Redesigning a two-helix minibinder against a Vibrio chemotaxis receptor

The target is a methyl-accepting chemotaxis protein from Vibrio, one of the bacterial receptors that sense chemicals and help steer swimming. The sequence used here may be only one domain of it.

Target sequence: MHEVRDAASAMEASANSVSSSSHEAHILIDDTLKACLMAKDTIDQTHTNLAQLSLQAEKATKTTYQLSNQAQEVSQLMEEIASIADQTNLLALNAAIEAARAGEQGSGFAVVADEVRALSGRTSNATEQIKVSIDAMLTTIQCWQKDIIANKDQTDSCSQVAEQGALRLSEVEKMMQTMSGLMVNVENSADKQLRLSSDVNQHIHSIASTAEQNLAATYSVEQNSERLKEQVEQFYRLANQFEDKSYQLGS

The binder is a minibinder of 69 residues: two helices joined by an acidic loop.

Starting sequence: FLIELLKRIKKILDSIEEELEEKLEEVEESDDDDDDDKEDAIEFLKQAIEDIKEMKRLVNKQQNKIENN

The two are predicted to dock like this:
């Protein structure tokens, strides 16, 4: 009897504990779904940022192409200037030769020719220095174009990772929906357990009441048996008195 | 960037043009009685100055093209 009552009390305590844990699980499920929504928003912001980076890469490509074309045009201009400087140098050389052929009379002209030749050399040297700078610039532009392509590839890879993250979050959402359904089933089982525990306690109360009635009935039977025993003894004594008197009257 | 390079060559060309014009002025003011040699030098300097002016024109044209784009 004690063992059944103890089992019902343990079942009630267990059901209450399960119900409490189920409510905590629902809170965790809701919090997880909120975290998923926040993570999806972060992924959406990431996609927006990646689209802006892709647009910036396109603009950078256009800018480097324009700069490369402008640098090539300036390089071609330097070739034209160098050609004019070479022509001027040749004219100055011819003038210096003619001045030398004129001897003393051409010495003033020779000085002028030599100075023009020196100036055309300065021009040619300056164009060469600028061409070296332009070549370095074109090399830098090529590095930039390579970097832009690498950045575009990285943007594409990042977009794929973000999409995988979104798919993973959808999987978590589905798992939380499944878990919510399971927790409802667990709650229902706990409620049934409470009802069964209550039924067991009612049965125990009925058994105790019946046992009490049986004890009262047993005492009544004992009392009636004792009274009947007394009555039987009284009748036996009366029968013995008649028998003794009957024996004395026979002569 | 490219415009700075163009400005550098233009400055050099300006300096060269000034030097040539000074020399032309010196030759034109010369008391040298040899008219053939004096005229040859003047014509030669004028051609050199025109070459520099053409170079400057090309630089200015390219600079304007870059600045307007």
């Amino acid at each position: 009897m004690h063992e059944v009552r103890d089992a019902a009390s343990a079942m009630e305590a267990s059901a209450n504990s399960v119900s409490s844990s189920s409510h905590e699980a629902h809170i965790l499920i809701d919090d997880t779904l909120k975290a998923c929504l926040m993570a999806k928003d972060t992924i959406d912001q990431t996609h927006t940022n990646l689209a802006q980076l892709s647009l910036q890469a396109e603009k950078a490509t256009k800018t480097t192409y324009q700069l490369s074309n402008q640098a090539q045009e300036v390089s071609q201009l330097m070739e034209e200037i160098a050609s004019i400087a070479d022509q001027t140098n040749l004219l100055a050389l011819n003038a210096a030769i003619e001045a030398a052929r004129a001897g003393e009379q051409g010495s003033g002209f020779a000085v002028v020719a030599d100075e023009v030749r020196a100036l055309s050399g300065r021009t040619s040297n300056a164009t060469e220095q600028i061409k070296v700078s332009i070549d370095a610039m074109l090399t830098t532009i090529q590095c930039w174009q390579k970097d832009i392509i690498a950045n575009k590839d990285q943007t594409d890879s990042c977009s794929q990772v973000a999409e995988q993250g979104a798919l993973r979050l959808s999987e978590v959402e589905k798992m939380m929906q499944t878990m919510s359904g399971l927790m409802v089933n667990v709650e229902n089982s706990a409620d049934k357990q409470l009802r069964l525990s209550s039924d067991v306690n009612q049965h125990i109360h009925s058994i105790a009441s019946t046992a009490e009635q049986n004890l009262a009935a047993t005492y009544s039977v004992e009392q009636n048996s004792e009274r009947l025993k007394e009555q039987v003894e009284q009748f036996y004594r009366l029968a013995n008195q008649f028998e003794d008197k009957s024996y004395q009257l026979g002569s | 960037f490219l415009i700075e390079l163009l400005k550098r060559i233009k400055k050099i060309l300006d300096s060269i043009e000034e030097e040539l014009e000074e020399k032309l002025e010196e030759v034109e003011e010369s008391d040298d009685d040899d008219d053939d040699d004096k005229e040859d030098a003047i014509e030669f300097l004028k051609q050199a100055i025109e070459d520099i002016k053409e170079m400057k024109r090309l630089v200015n044209k390219q600079q304007n093209k870059i600045e307007n784009n």

The site lies on target helices, in two stretches: roughly Leu67 to Ala102, and Gln105 to Met137. Much of it is greasy, with leucines, isoleucines, valines, alanines and methionines, plus Phe109. Charged residues sit among them, notably Glu73, Glu80, Glu115 and Arg122, along with polar ones such as Thr88 and several glutamines.

In the starting model, the binder's helix 1 lays Leu2, Leu5, Ile9, Ile12, Ile16 and Leu20 along the target from Leu67 and Met137 to Leu119. Its helix 2 places Phe44 in a pocket formed by Leu91, Ala92, Ala95, Phe109, Ala113 and Val116, with Met55 further along near Ile81 and Ile84. Lys23 pairs with target Glu115, Glu19 with Arg122, and Lys65 with Glu73.

Everything here, structures and outcomes alike, is calculated; nothing has been measured in a lab. The parent sequence is always the best design so far, and a variant replaces it only when it is predicted to be better.

Would swapping the parent sequence for the L5N + L20F + V59Y variant improve our predicted hit against the target? In the parent, binder Leu5 rests against Ile130 and Ser133, Leu20 against Leu119, and Val59 only grazes Leu77 and Ile81. No, the prediction is a setback, and the parent stays. The variant has no trustworthy modelled pose, so its new contacts can't be read. One plausible factor is Asn5, which puts a polar group where a greasy one met Ile130, but the three mutations can't be separated.

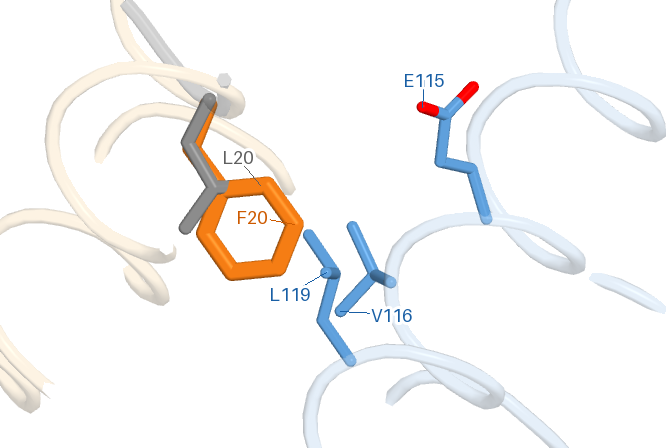
Close-up of L20F laid onto the earlier design's pose, with the old side chain gray, the new one orange, and target residues Glu115, Val116 and Leu119 blue. These views use one predicted model apiece and draw its polar contacts as dashes; only those that persist from model to model count as bonds in the text.

Is K23R likely to make the binder stickier toward the target? Lys23, on helix 1, lies against target Val112 and Glu115 and forms a salt bridge with Glu115. No, it is predicted to be less sticky, so lysine stays. Arginine keeps the positive charge, so charge alone doesn't account for the drop. With no dependable pose for the variant, the cause remains open.

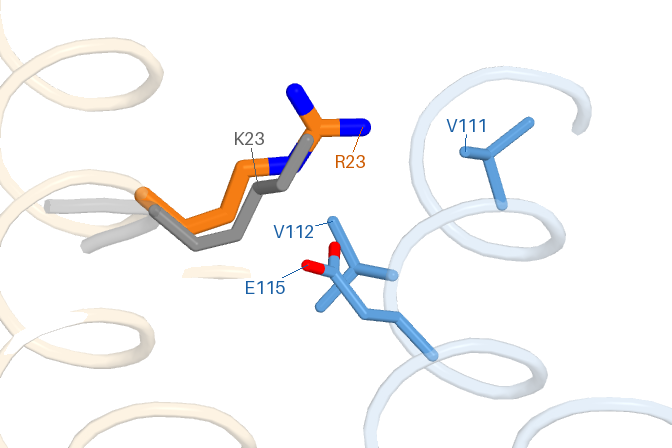
Close-up of K23R near target residues Val111, Val112 and Glu115.

Is predicted binding gained or reduced with D51H? Asp51, on helix 2, touches target Ile84 and hydrogen-bonds to Thr88. Gained, and by a wide margin, so His51 joins the parent sequence. The histidine keeps the hydrogen bond to Thr88 and the contact with Ile84, and now also lies against Gln87 and Thr88. A likely reason is that a full negative charge beside greasy Ile84 has gone, replaced by a larger side chain that is less strongly charged.

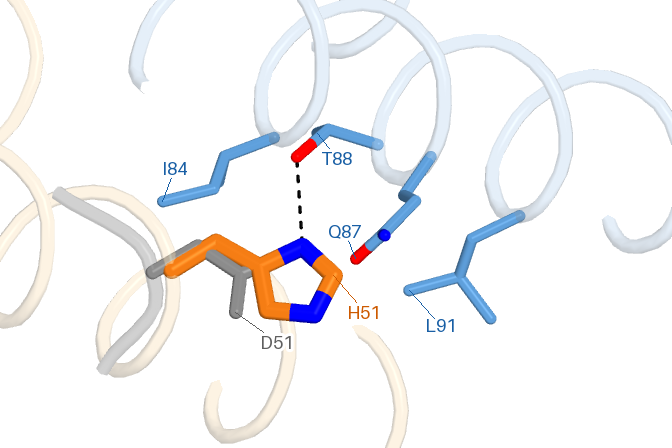
Close-up of D51H near target residues Ile84, Gln87, Thr88 and Leu91.

With I9M + I12V, is predicted binding to the target tightened or loosened? Both positions are on helix 1. Ile9 sits against target Ala126 and Ile130, while Ile12 just brushes Ala126. Tightened, by the look of the prediction, and both mutations are carried forward. Met9 reaches Met78, Ile81, Ala126, Thr127 and Ile130, and Val12 now makes a fuller contact with Ala126. Nearby, the binder's Ile16 picks up Arg122 and Thr123. Methionine's longer, flexible side chain probably helps it span more of this greasy surface, though the pair was only tested together.

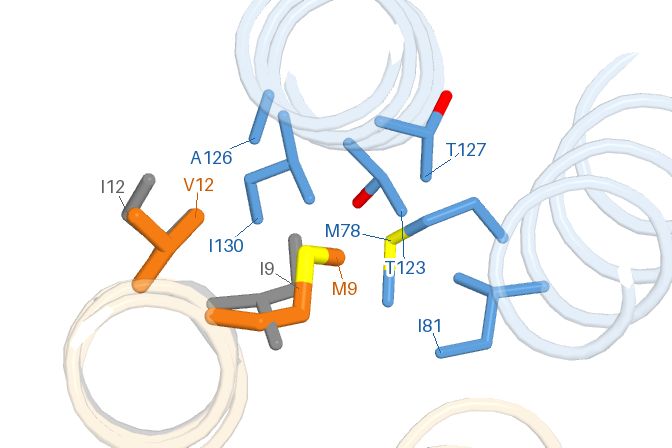
Close-up of I9M and I12V near target residues Met78, Ile81, Thr123, Ala126, Thr127 and Ile130.

Would swapping the parent sequence for the L6Y + D40N variant improve our predicted hit against the target? Leu6, on helix 1, meets target Val74, and Asp40, on helix 2, meets Phe109. No, it is a large predicted setback, and the parent stands. Tyr6 adds a contact with Leu77 and Asn40 keeps Phe109, but losses appear nearby: binder Leu2 lets go of Ala71 and Val74, and Met9 lets go of Ala126. The bulky tyrosine may be crowding its neighbors out of place, although D40N can't be cleared of blame.

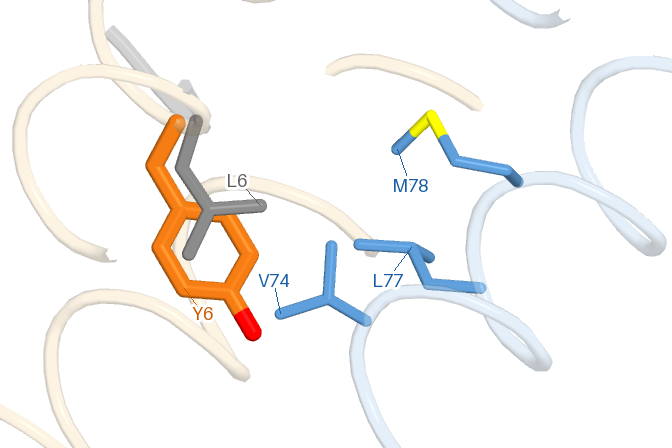
Close-up of L6Y near target residues Val74, Leu77 and Met78.

Is L5S + F44Y likely to make the binder stickier toward the target? Leu5 touches target Ile130 and Ser133. Phe44 fills its pocket, touching Leu91, Ala92, Ala95, Phe109, Val112, Ala113 and Val116. No, the computed result is much less sticky, and neither mutation is kept. Ser5 hardly reaches Ile130, and Tyr44 holds only Leu91, Ala95 and Phe109. Each mutation brings a hydroxyl group to a mostly greasy area, which probably costs binding, but the test doesn't show which one costs more.

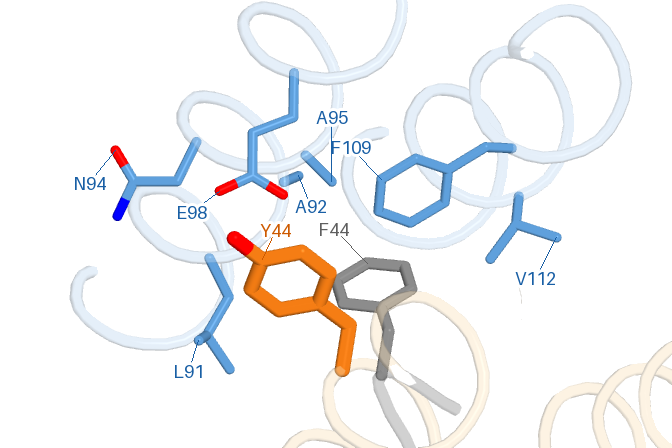
Close-up of F44Y near target residues Leu91, Ala92, Asn94, Ala95, Glu98, Phe109 and Val112.

Is predicted binding gained or reduced with F1Y + K65H? Phe1, at the binder's very start, touches target Met137, and Lys65, near the end of helix 2, forms a salt bridge with Glu73. Reduced, so the parent is unchanged. Tyr1 still touches Met137, while His65 makes a hydrogen bond to Glu73 in place of the salt bridge. Losing lysine's firm positive charge opposite a glutamate is a reasonable suspect, though F1Y may contribute too.

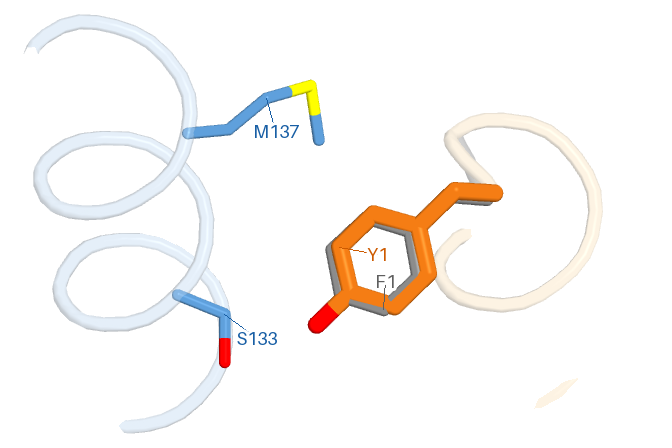
Close-up of F1Y near target residues Ser133 and Met137.

With M55Y + I66Y, is predicted binding to the target tightened or loosened? Both residues are on helix 2: Met55 nestles among target Ile81, Ile84, Ala85 and Thr123, and Ile66 rests on Gln70. Loosened considerably, by the look of the prediction, and both tyrosines are dropped. No reliable model of the bound variant emerges, so there are no new contacts to compare. Two large rings replacing slimmer side chains may simply not fit, but that is a guess from size alone.

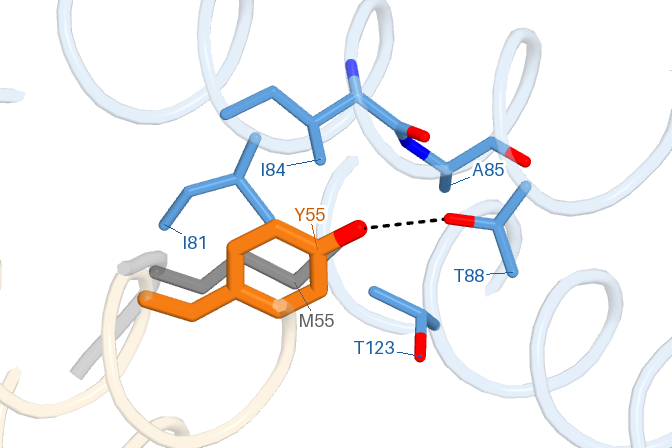
Close-up of M55Y near target residues Ile81, Ile84, Ala85, Thr88 and Thr123.

Would swapping the parent sequence for the L6D + I52L + E54G variant improve our predicted hit against the target? Leu6 sits against target Val74. On helix 2, Ile52 barely meets Thr123 and Glu54 barely meets Ile84. No, this is another large setback by prediction, and the parent holds. The variant's pose is too uncertain to interpret. Asp6 would put a negative charge beside a valine, and glycine tends to loosen helices, so either could hurt; the test can't apportion the damage.

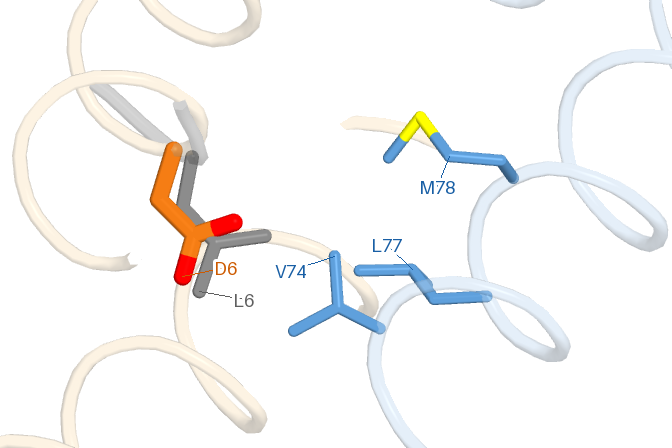
Close-up of L6D near target residues Val74, Leu77 and Met78.

Is L58M likely to make the binder stickier toward the target? Leu58, on helix 2, touches target Leu77. No, its stickiness is predicted to be about unchanged, so the parent keeps leucine. Met58 still touches Leu77 and adds Glu80 and Ile84, yet those extra contacts bring no visible benefit. Both side chains are greasy and similar in size, which may be why they look interchangeable here.

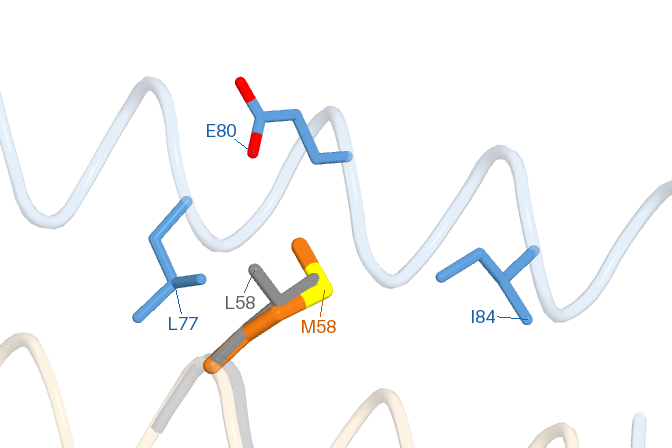
Close-up of L58M near target residues Leu77, Glu80 and Ile84.

Is predicted binding gained or reduced with M9A? The parent's Met9 spans target Met78, Ile81, Ala126, Thr127 and Ile130. Reduced, and severely, so methionine stays. Ala9 only grazes Ile130, and binder Ile16 also loses Arg122 and Thr123. As the only mutation here, M9A makes the inference fairly direct: this spot needs a greasy side chain long enough to cover the surface, and alanine is too short.

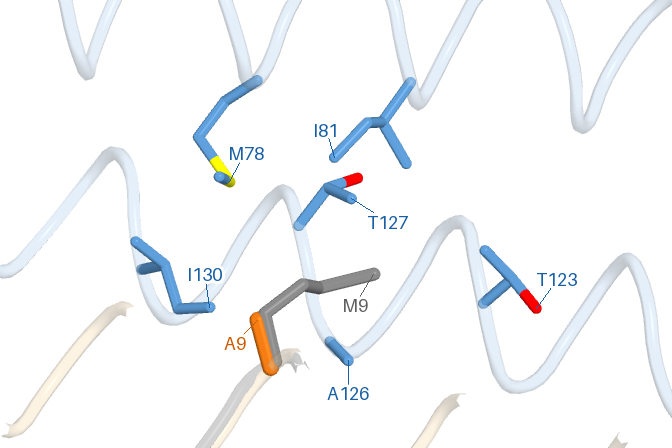
Close-up of M9A near target residues Met78, Ile81, Thr123, Ala126, Thr127 and Ile130.

With L5I + I66V, is predicted binding to the target tightened or loosened? Leu5 touches target Ile130 and Ser133, and Ile66 touches Gln70. Loosened, by the look of the prediction, and the parent remains. Ile5 keeps Ile130 but loses Ser133, Val66 scarcely reaches Gln70, and binder Ile16 loses Arg122. Both replacements are still greasy, so polarity isn't the issue; a slightly poorer fit in shape is more likely, with the blame unassigned.

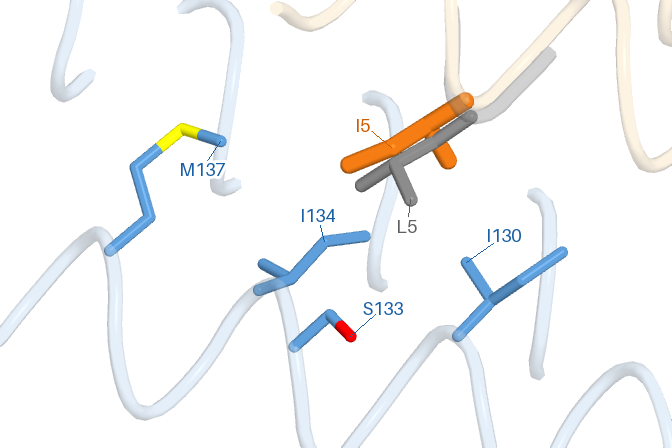
Close-up of L5I near target residues Ile130, Ser133, Ile134 and Met137.

Would swapping the parent sequence for the F1W + D34T variant improve our predicted hit against the target? Phe1 touches target Met137, and Asp34, in the loop, only just meets Gln105. No, the prediction is a lateral change, so the parent is kept. Trp1 holds Met137 and adds Leu67 and Trp144, while Thr34 does no more than Asp34 did. Elsewhere, binder Ala48 loses Val116, which may offset the gain at the tip.

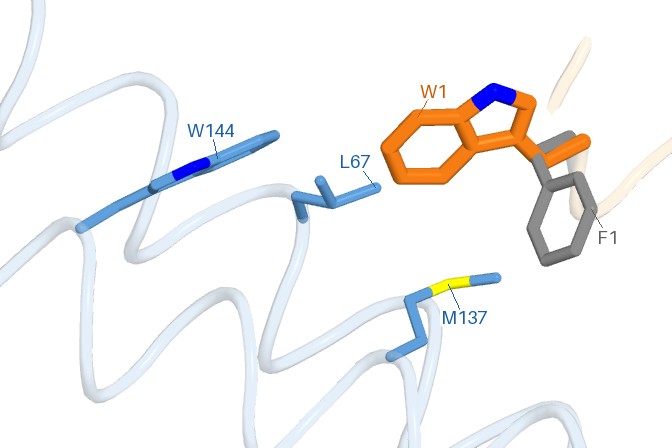
Close-up of F1W near target residues Leu67, Met137 and Trp144.

Is Q47A + H51V likely to make the binder stickier toward the target? On helix 2, Gln47 touches target Leu91, while His51 touches Ile84 and Thr88 and hydrogen-bonds to Thr88. No, it is predicted to be about as sticky as before, and the parent keeps both residues. Ala47 has no lasting contact, and Val51 only skims Ile84 and Thr88. Asp37 gains Gln105 and Gly106, while Met9 and Phe44 each lose some contacts. Since Val51 does about as well without the hydrogen bond, shedding Asp51's charge may have mattered more than adding histidine's contacts.

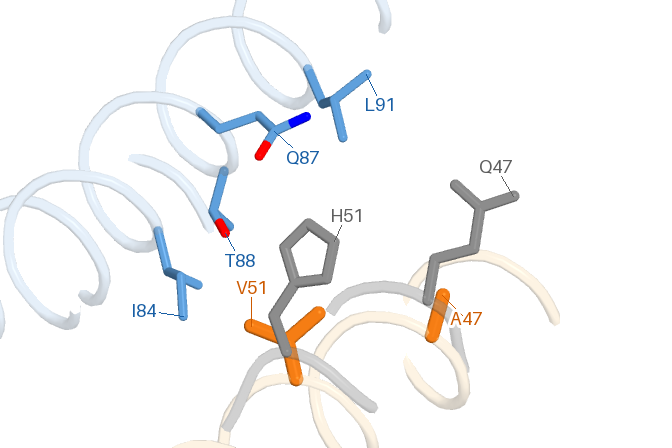
Close-up of Q47A and H51V near target residues Ile84, Gln87, Thr88 and Leu91.

Is predicted binding gained or reduced with L13N? Leu13, on helix 1, has only a marginal contact with target Thr123. Reduced, and heavily, so leucine stays. Asn13 has no stable contact, and its neighbors suffer: Leu6 loses Val74, and Ile16 loses Arg122 and Thr123. So small a direct contact can't explain so large a drop. Leu13 may instead help hold the binder's own helices together, a job for which polar asparagine is poorly suited.

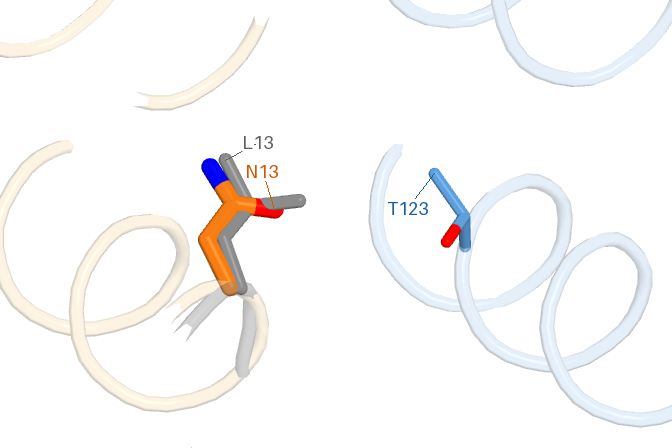
Close-up of L13N near target residue Thr123.

With K23R + F44L + N69S, is predicted binding to the target tightened or loosened? Lys23 forms its salt bridge with target Glu115, Phe44 fills the pocket from Leu91 to Val116, and Asn69, at the tail, barely meets Gln70. Tightened, by the look of the prediction, and all three mutations enter the parent sequence. Arg23 keeps the salt bridge and lies more fully against Glu115. Leu44 gives up Ala92 and Ala95 but keeps Leu91, Phe109, Val112, Ala113 and Val116, and Ser69 behaves like Asn69. Asp37 also gains a hydrogen bond to the backbone of Gly106. Leucine may suit the pocket because it is compact and entirely greasy, but no single mutation can claim the gain, especially as K23R alone fell short in the earlier parent.

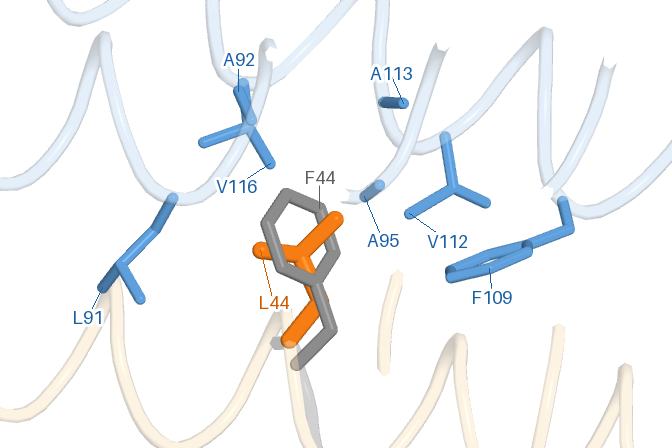
Close-up of F44L near target residues Leu91, Ala92, Ala95, Phe109, Val112, Ala113 and Val116.

That last variant is the overall best, predicted to be far better than the starting design. It carries I9M, I12V, K23R, F44L, D51H and N69S.

Final sequence: FLIELLKRMKKVLDSIEEELEERLEEVEESDDDDDDDKEDAIELLKQAIEHIKEMKRLVNKQQNKIENS

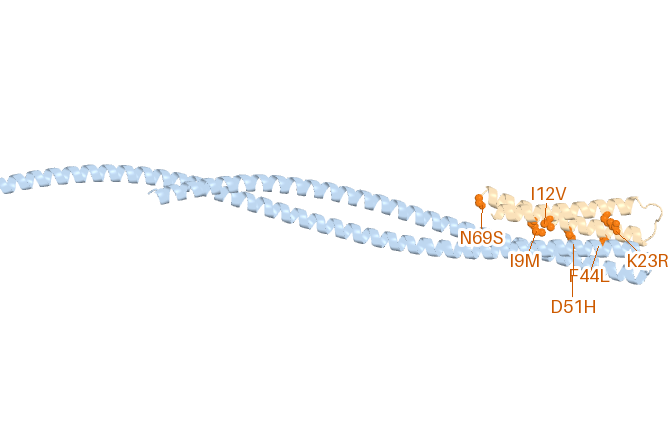
The whole final complex, with the target pale blue, the binder pale orange, and the side chains that differ from the start shown as orange spheres.

What does this target want from a binder? The predictions favor a greasy stripe along helix 1, made by Leu2, Leu5, Leu6, Met9, Val12, Ile16 and Leu20. Position 9 gives the clearest lesson: a long, flexible, greasy side chain does well there, and alanine does badly. At positions 5 and 6, every replacement tried came out worse, though always alongside other mutations, so leucine is the cautious choice. Leu13 also deserves protection, even though it hardly touches the target.

On helix 2, the predictions favor a purely greasy residue at position 44, with leucine in the best design and tyrosine in a losing pair. Met55 and Ile66 look best left alone, again with some doubt because their mutations were paired. Position 58 accepts leucine or methionine. Position 51 seems to want anything but a negative charge: histidine improved on aspartate, and valine, tested with Q47A, roughly matched histidine.

Charge matters at the edges. A positive residue at 23 suits target Glu115, and lysine at 65 suits Glu73, while Glu19 pairs with Arg122. The things to avoid, on these predictions, are polar or charged groups in the greasy stripe, bulky rings in tight places, and side chains too short to reach. Extra contacts alone are no guarantee: L58M and F1W + D34T both added some without any predicted gain.